The target was 30S ribosomal protein S20 from Streptophytina.

Target sequence: MSTRMKKVLTALEGLRKKPDLGEEDIGPIEKLIADAYSIIDKSAKVGTIHRNKASRRKSRLARAKRTLLMQAGLYTPAPAAGAGVEAVAA

Starting minibinder sequence: MFEELFKSVSREELDARIRKLESDIEFMSNFLDRKRREGGMSSSERRMARRFIRYLLDMLEFIIMVIIYRLN

Here is the predicted structure of the unmutated complex.
């Protein structure tokens, strides 16, 4: 491969759409998920749904959030028990 | 595939869905706060709140999938 072609390919790779998802791009979604947790909790407190259903629905949202963040490369699965303090930022 | 459905959602449509959901959440949150203070909900109010929770989960999953497919 010629040196000139290498330069072109490197430039094209830099222009190729990389996953560019920062917390700014997913910030509104994280807020919506937190708001949804609040709705689910409030619904359980007024008796709209049982606490077991509230817990299952929150788990469903947590998995969806985790999937989003892992696809964006912004979330590392919680480490084994010895290093958990940094994981709480999510 | 479902991929084309999610990729066909415009940025403007995504933003509109997010804003509508934020507004609906605020309304339902205030409603639930009031019902907790009042100590109860009617059967129709409970049914509406359960339908809203399902709508909320479905809409959030849709929005998340749209964003995931735009990343790819």
């Amino acid at each position: 491969m010629s040196t000139r072609m290498k330069k072109v390919l490197t430039a094209l790779e830099g222009l190729r759409k990389k996953p560019d998802l920062g917390e700014e791009d997913i910030g509104p979604i994280e807020k919506l998920i937190a708001d949804a947790y609040s709705i689910i909790d409030k619904s359980a407190k007024v008796g709209t749904i049982h606490r077991n259903k509230a817990s299952r629905r929150k788990s469903r949202l947590a998995r969806a959030k985790r999937t989003l963040l892992m696809q964006a490369g912004l979330y590392t699965p919680a480490p084994a028990a010895g290093a958990g303090v940094e994981a709480v930022a999510a | 595939m479902f991929e084309e459905l999610f990729k066909s959602v415009s940025r403007e449509e995504l933003d509109a869905r997010i804003r509508k959901l934020e507004s609906d959440i605020e309304f339902m949150s205030n409603f639930l706060d009031r019902k907790r203070r009042e100590g109860g909900m009617s059967s129709s109010e409970r049914r509406m709140a359960r339908r809203f929770i399902r709508y909320l989960l479905d809409m959030l999953e849709f929005i998340i999938m749209v964003i995931i497919y735009r990343l790819n």

All structures and effects on binding described here were computed, and are best read as plausible predictions rather than measurements.

In the first round, the modeled complex suggested that the binder swaps Leu32Ile and Glu61Leu greatly loosened binding relative to the starting design, which remained the baseline. Binder Leu32 had rested against target Ile39 and Lys42, and binder Glu61 had formed a salt bridge with target Arg60. The variant could not be placed reliably on the target. Leucine cannot replace that charge pair, and β-branched isoleucine suits a helix less well than leucine, so either swap may have contributed.

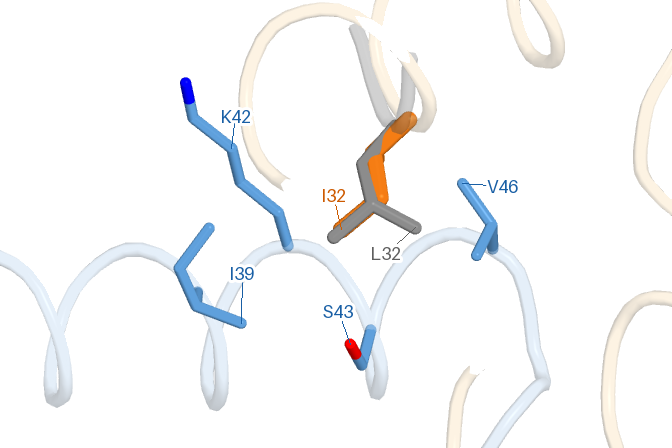
Leu32Ile overlaid on the earlier pose near target Ile39, Lys42, Ser43 and Val46, with the old side chain gray, the new one orange and target residues blue. Each close-up shows one of several predicted models, with close polar atoms joined by dashes; a bond that most other predictions lack is treated as absent in the text.

Grafting Leu60Glu and Glu61His onto the baseline in the second round severely loosened its predicted grip, and both were discarded. Binder Leu60 had lain against target Leu32 and Leu61, beside the bridge from binder Glu61 to target Arg60. No dependable arrangement emerged, but the swaps presumably brought a carboxylate to a hydrophobic patch while removing one that had a positive partner.

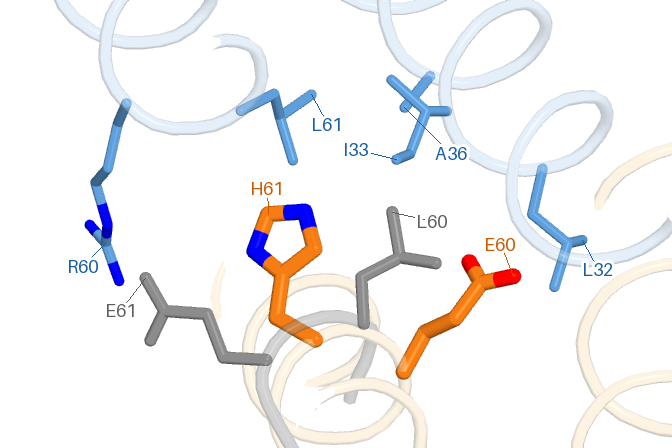
Leu60Glu and Glu61His overlaid on the earlier pose, with target Leu32, Ile33, Arg60 and Leu61.

Carrying Ile18Thr and Leu32Ser, the design of the third round was predicted to be a far weaker binder than the baseline and was dropped. Binder Ile18 had met target Ile29 and Leu32, while binder Leu32 had covered target Ile39 and Lys42. The variant's position was uncertain, although smaller, polar side chains would probably have stripped hydrophobic surface from separate stretches of the binder's second helix.

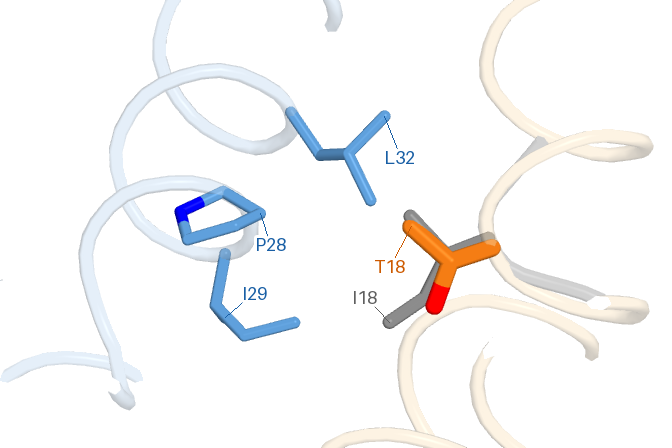
Ile18Thr superimposed on the earlier pose beside target Pro28, Ile29 and Leu32.

The Ile25His and Ile64Val variant of the fourth round was expected to bind less tightly than the baseline and was not kept. Histidine retained the isoleucine's contacts with target Asp35 and Ile39. Valine, however, only grazed target Ile29 and Ala64, whereas binder Ile64 had fitted against both and against target Leu68. Binder Ala49, Phe52 and Ile53 also lost their contacts with target Thr48, Ile39 and Ile49, respectively, while binder Arg50 settled against target Thr48. The shorter valine or the more polar histidine could each have impaired packing.

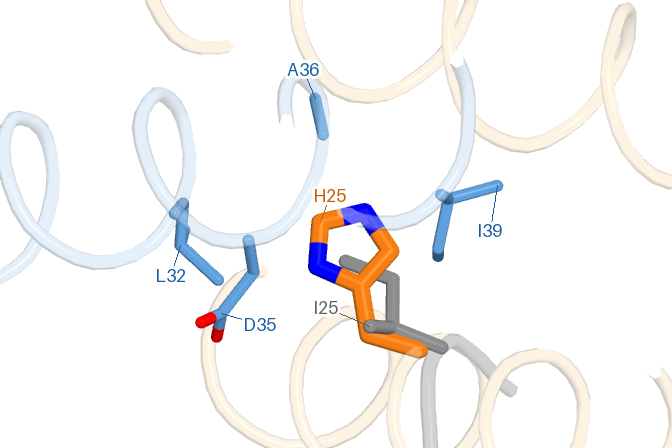
Ile25His with target Leu32, Asp35, Ala36 and Ile39.

Had Asn72Gln been adopted in the fifth round, the target would have been held far more weakly, according to the prediction, so the baseline stood. The binder's terminal Asn72 had only brushed target Gln71, and the variant had no trustworthy placement. So marginal a contact did not explain the large effect of an added methylene group.

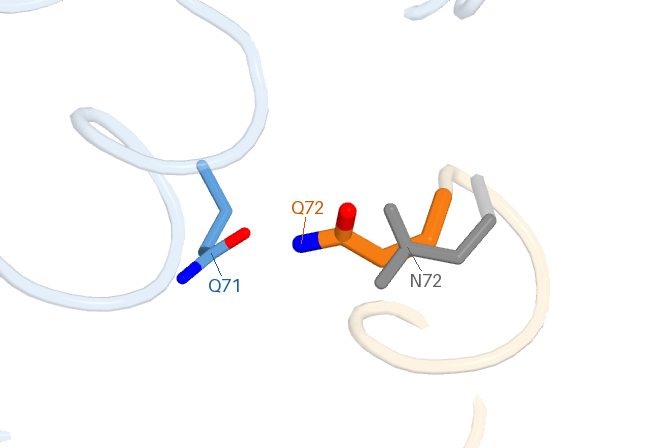
Asn72Gln overlaid on the earlier pose next to target Gln71.

In the sixth round, the computed affinity conferred by Arg46Met and Ile68Val trailed that of the baseline, and neither was retained. Binder Arg46 had skimmed target Gly47 and Thr48, whereas binder Ile68 had nestled against target Thr67, Leu68 and Gln71. Trimming this isoleucine was a plausible cost, but the variant's binding mode was unresolved and the two effects could not be separated.

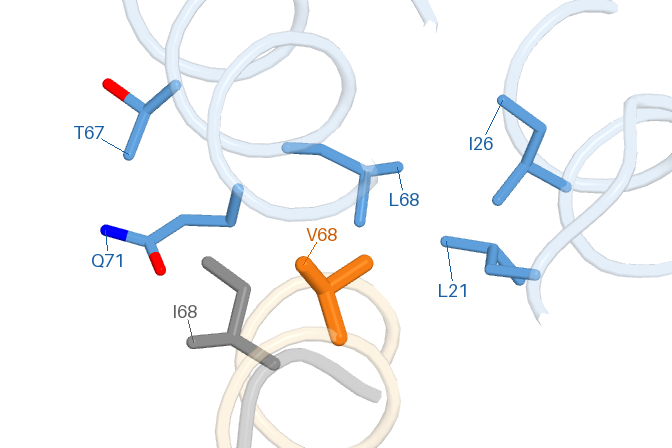
Ile68Val superimposed on the earlier pose, with target Leu21, Ile26, Thr67, Leu68 and Gln71.

The modeled complex of the seventh round suggested that Ile25Met tightened binding, and this variant became the baseline. Isoleucine had reached target Asp35 and Ile39; methionine kept both and extended to target Leu32 and Ala36. Its longer, flexible, nonpolar side chain probably followed this face of the target helix more closely. The binder's third helix also adjusted: its Ile53 moved from target Ile49 to Ile39, its Leu57 met target Ile40, and its Asp58 paired with target Arg57, while its Ala49 and Phe52 lost touch with target Thr48 and Ile39.

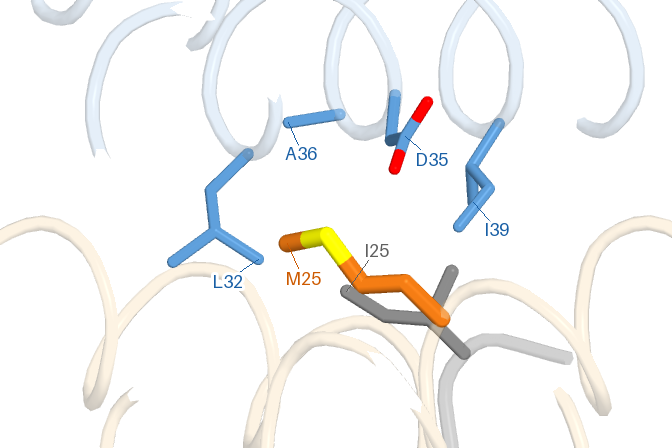
Ile25Met with target Leu32, Asp35, Ala36 and Ile39.

Introducing Leu60Phe and Tyr69Phe in the eighth round sharply loosened the predicted grip, leaving the baseline unchanged. Binder Leu60 had sat among target Leu32, Ile33 and Leu61, while binder Tyr69 had no lasting partner on the target. The variant gave no reliable complex. An aromatic ring may have been too bulky for the leucine's site, although a cost from losing the tyrosine hydroxyl could not be excluded.

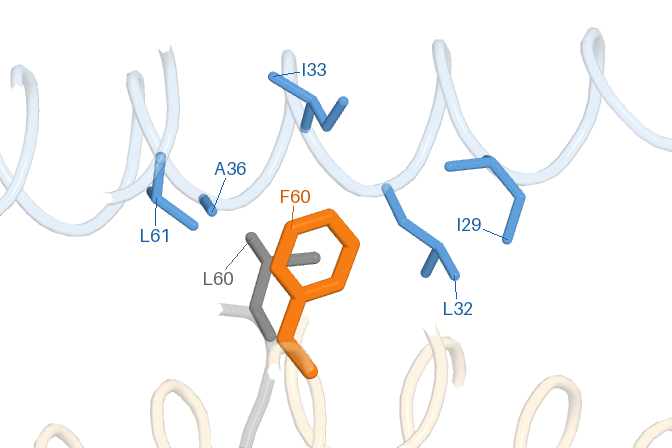
Leu60Phe with target Ile29, Leu32, Ile33, Ala36 and Leu61.

With Gly40Ser and Arg70Lys, the design of the ninth round was predicted to be a stronger binder than the baseline, and both swaps were carried forward. Binder position 40, in a loop, made no persistent target contact before or after, and lysine leaned on target Leu21 as arginine had. Elsewhere, binder Ile64 lost its contact with target Ile29. These contacts did not account for the gain.

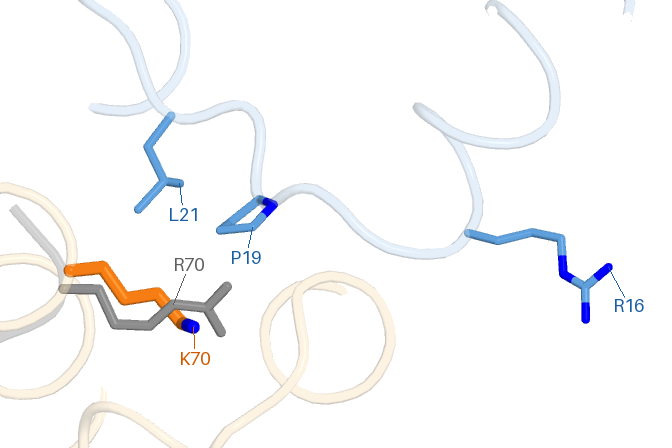
Arg70Lys with target Arg16, Pro19 and Leu21.

The Asp33Ser and Ile53Leu variant of the tenth round was expected to bind about as well as the baseline and was set aside. Binder Asp33 had lain against target Lys42 and formed a salt bridge with it, whereas serine offered a hydrogen bond. At binder position 53, leucine contacted target Ile49 instead of Ile39. Each position thus kept a chemically suitable partner, though opposing effects might also have canceled.

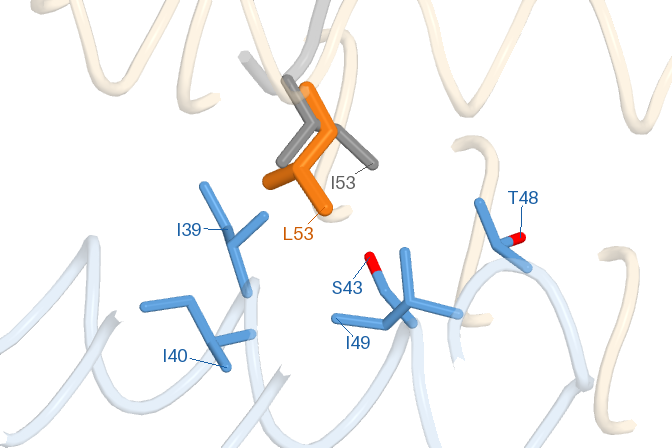
Ile53Leu with target Ile39, Ile40, Ser43, Thr48 and Ile49.

With Ile67Met and Leu71Glu in place in the eleventh round, the target was predicted to be held much more weakly, and the pair was rejected. Binder Ile67 had fitted against target Leu21, Ile29 and Leu68, and binder Leu71 against target Ala72. The variant could not be positioned with any certainty. A charge at the edge of this nonpolar patch was a likely liability, but the altered shape at position 67 may also have mattered.

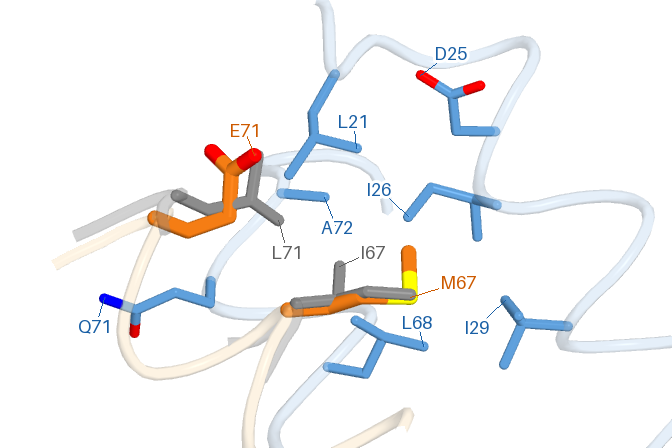
Ile67Met and Leu71Glu overlaid on the earlier pose, with target Leu21, Ile29, Leu68, Gln71 and Ala72.

In the twelfth round, the computed affinity conferred by Arg36Ile roughly equaled that of the baseline, which was retained. Binder Arg36 had touched target Val46 while holding its positive charge near target Lys45. Isoleucine removed that apposition and lay against target Lys42, Lys45 and Val46, although binder Leu32 parted from target Ser43. The apparently better chemistry brought no net benefit, perhaps because the repulsion had been mild.

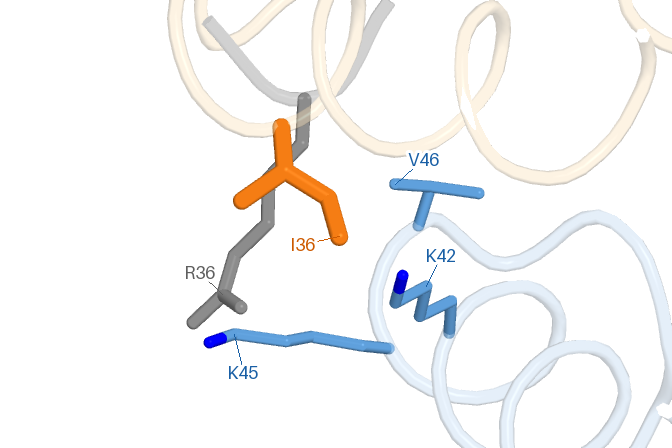
Arg36Ile with target Lys42, Lys45 and Val46.

The model from the thirteenth round suggested that Ile53Leu with Arg54Gly tightened binding, and both entered the baseline. Leucine again exchanged target Ile39 for Ile49, binder position 54 stayed in glancing contact with target Arg57, and binder Leu21 drew away from target Leu32. Removing a positive charge near target Arg57 may have helped. However, the leucine had previously been paired with Asp33Ser, so neither round isolated its contribution or that of the glycine.

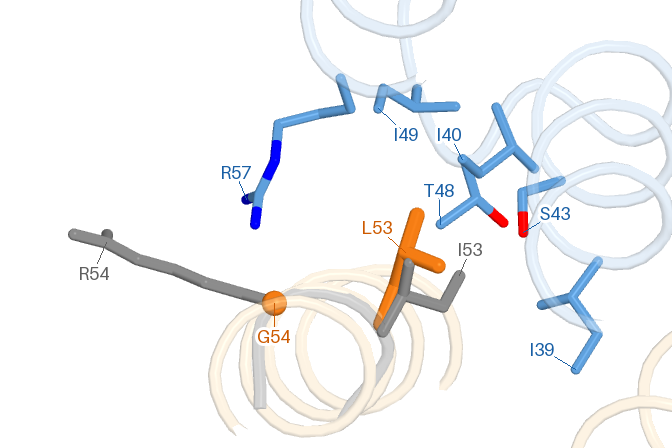
Ile53Leu and Arg54Gly with target Ile39, Ile40, Ile49 and Arg57.

Grafting Tyr69His and Asn72Gln onto the baseline in the fourteenth round improved its predicted grip, and both were kept. Neither tyrosine nor histidine engaged the target consistently, and glutamine brushed target Gln71 much as asparagine had, leaving the gain unexplained. Asn72Gln alone had been strongly unfavorable in the starting design, so its effect appeared to depend on the surrounding sequence.

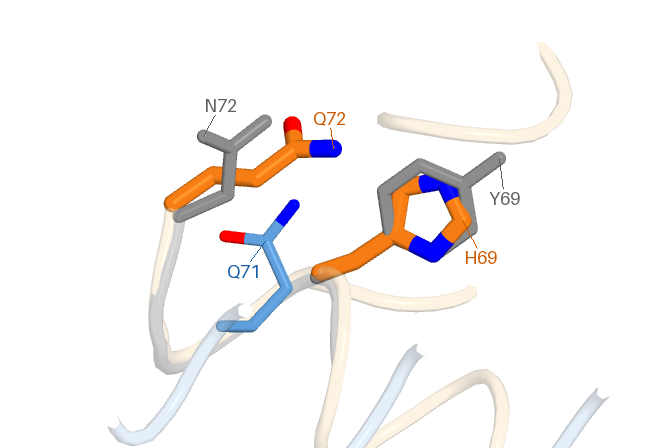
Tyr69His and Asn72Gln with target Gln71.

Carrying Ser44Ala and Met59Glu, the binder of the fifteenth round was predicted to be little different from the baseline, and the swaps were not taken up. Both positions lay in the binder's third helix and lacked a stable target contact in either form, which probably explained why even a new charge was tolerated.

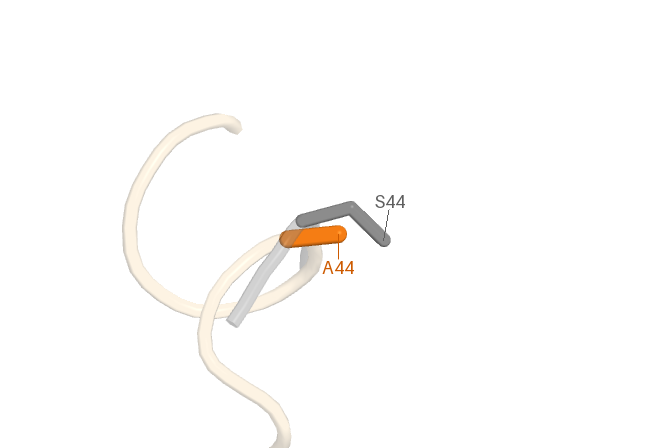
Ser44Ala, with no target residue near enough to be drawn.

The Asn30Asp and Ile67Ala variant of the sixteenth round was expected to bind about as tightly as the baseline and did not replace it. Binder position 30 had no regular target partner with either residue. Alanine only grazed target Leu21, Ile29 and Leu68, against which isoleucine had rested. Meanwhile, binder Ile18 and Leu21 closed on target Leu32 and binder Ile63 on target Ile29, although binder Ser29 lost target Ile39. This redistribution may have compensated for the smaller side chain.

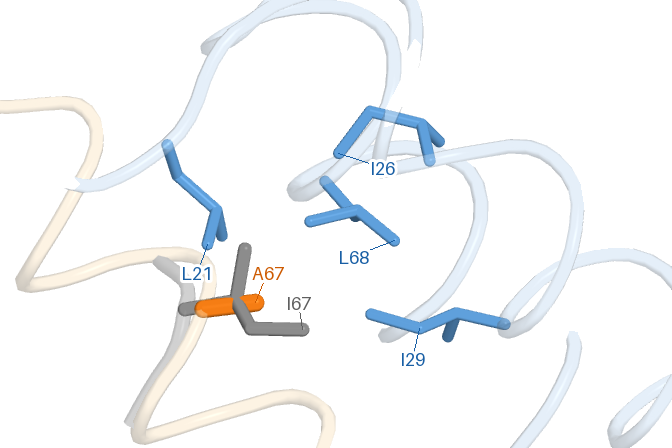
Ile67Ala with target Leu21, Ile26, Ile29 and Leu68.

Had Phe6Tyr and Arg36Ile been adopted in the seventeenth round, the predicted hold on the target would have been about equally tight, so the baseline stood. Binder position 6, in the first helix, made no sustained target contact with either ring. Isoleucine again replaced the like-charge approach to target Lys45 with packing against target Lys42, Lys45 and Val46, reinforcing the inference that extra contact here was worth little.

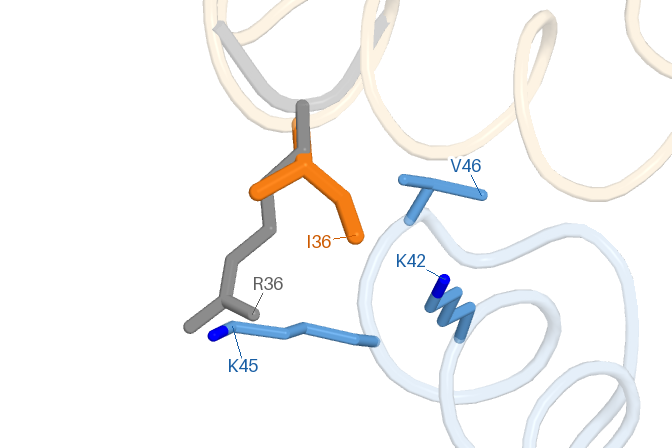
Arg36Ile beside target Lys42, Lys45 and Val46.

In the eighteenth round, the modeled affinity conferred by Arg36Gln and Arg50His approximately matched that of the baseline, and neither was carried forward. Neutral glutamine lightly touched target Lys45 and Val46 in place of the like-charge approach. Binder Arg50 had donated a hydrogen bond to the backbone of target Thr48, whereas histidine rested against that residue. This part of the target seemed to accept several kinds of side chain.

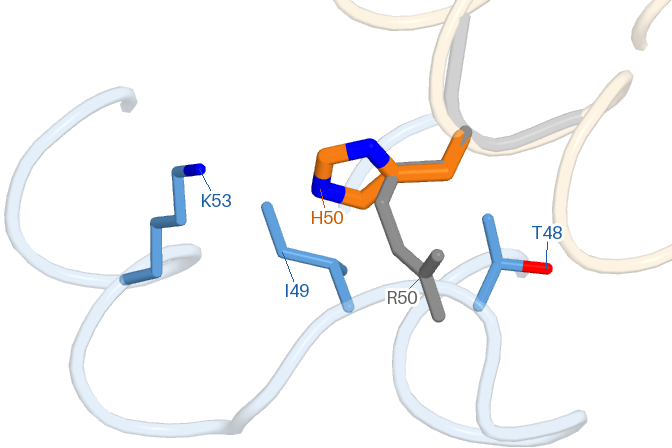
Arg50His with target Thr48, Ile49 and Lys53.

The modeled complex of the nineteenth round suggested that Arg11Tyr and Asp58Gly greatly loosened binding relative to the baseline, and both were rejected. Binder Arg11 had hydrogen-bonded to the backbone of target Asp20, lain against target Leu21 and formed a salt bridge with target Asp25, while binder Asp58 had paired with target Arg57. Neither replacement maintained a target contact. Binder Met25 also lost target Leu32 and Asp35, and binder Ser29 lost target Ile39. The charge pairs may have held the helices in register, and glycine may additionally have destabilized the third helix.

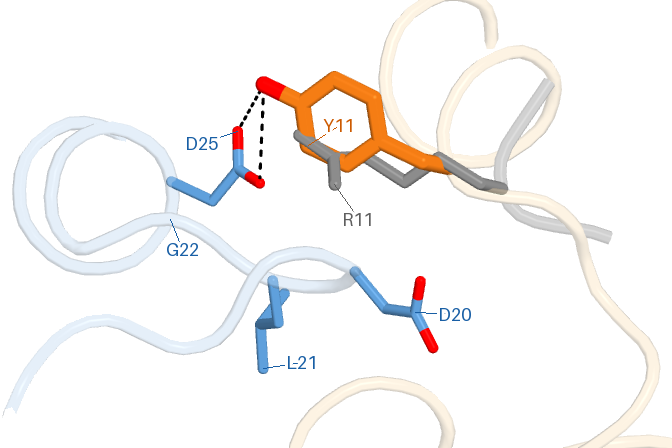
Arg11Tyr with target Asp20, Leu21, Gly22 and Asp25.

The best design overall was that of the fourteenth round, which combined Ile25Met, Gly40Ser, Ile53Leu, Arg54Gly, Tyr69His, Arg70Lys and Asn72Gln. It was predicted to bind far better than the starting design, and its interface was modeled with confidence.

Final sequence: MFEELFKSVSREELDARIRKLESDMEFMSNFLDRKRREGSMSSSERRMARRFLGYLLDMLEFIIMVIIHKLQ

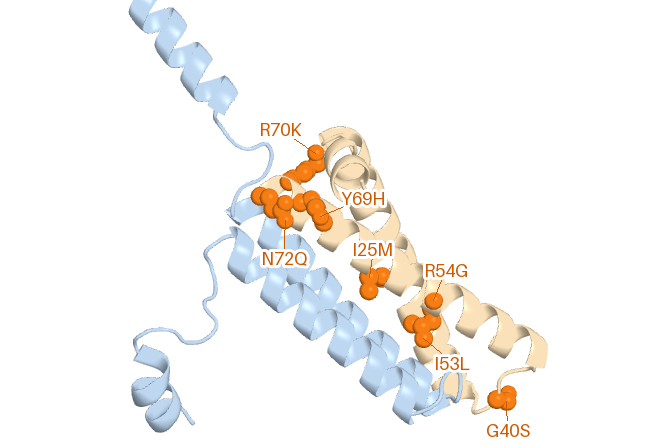
The whole final complex, with the target pale blue, the binder pale orange and side chains that differ from the start shown as orange spheres.

Taken together, the predictions favored a binder that presented an aliphatic face along its second and third helices. The clearest preference was for methionine at binder position 25, spanning target Leu32, Asp35, Ala36 and Ile39. The favored face also set binder Leu32 against target Ile39 and Lys42, binder Leu53 against target Ile49, and binder Leu60 among target Leu32, Ile33 and Leu61, with binder Ile64 and Ile68 covering the region of target Ala64 and Leu68. Complementary charges bordered it, with binder Arg11 facing target Asp25, and binder Asp58 and Glu61 facing the basic patch of target Arg57 and Arg60.

The predictions disfavored variants that removed those charges, put polar residues at binder positions 18 and 32, placed glutamate at 60 or 71 or an aromatic ring at 60, or shortened 64 or 68 to valine, although each of these lessons rested on paired swaps. They were more permissive at binder positions 33, 36 and 50 and tolerated alanine at 67, leaving room for variation so long as the central nonpolar face and its flanking charge pairs were preserved.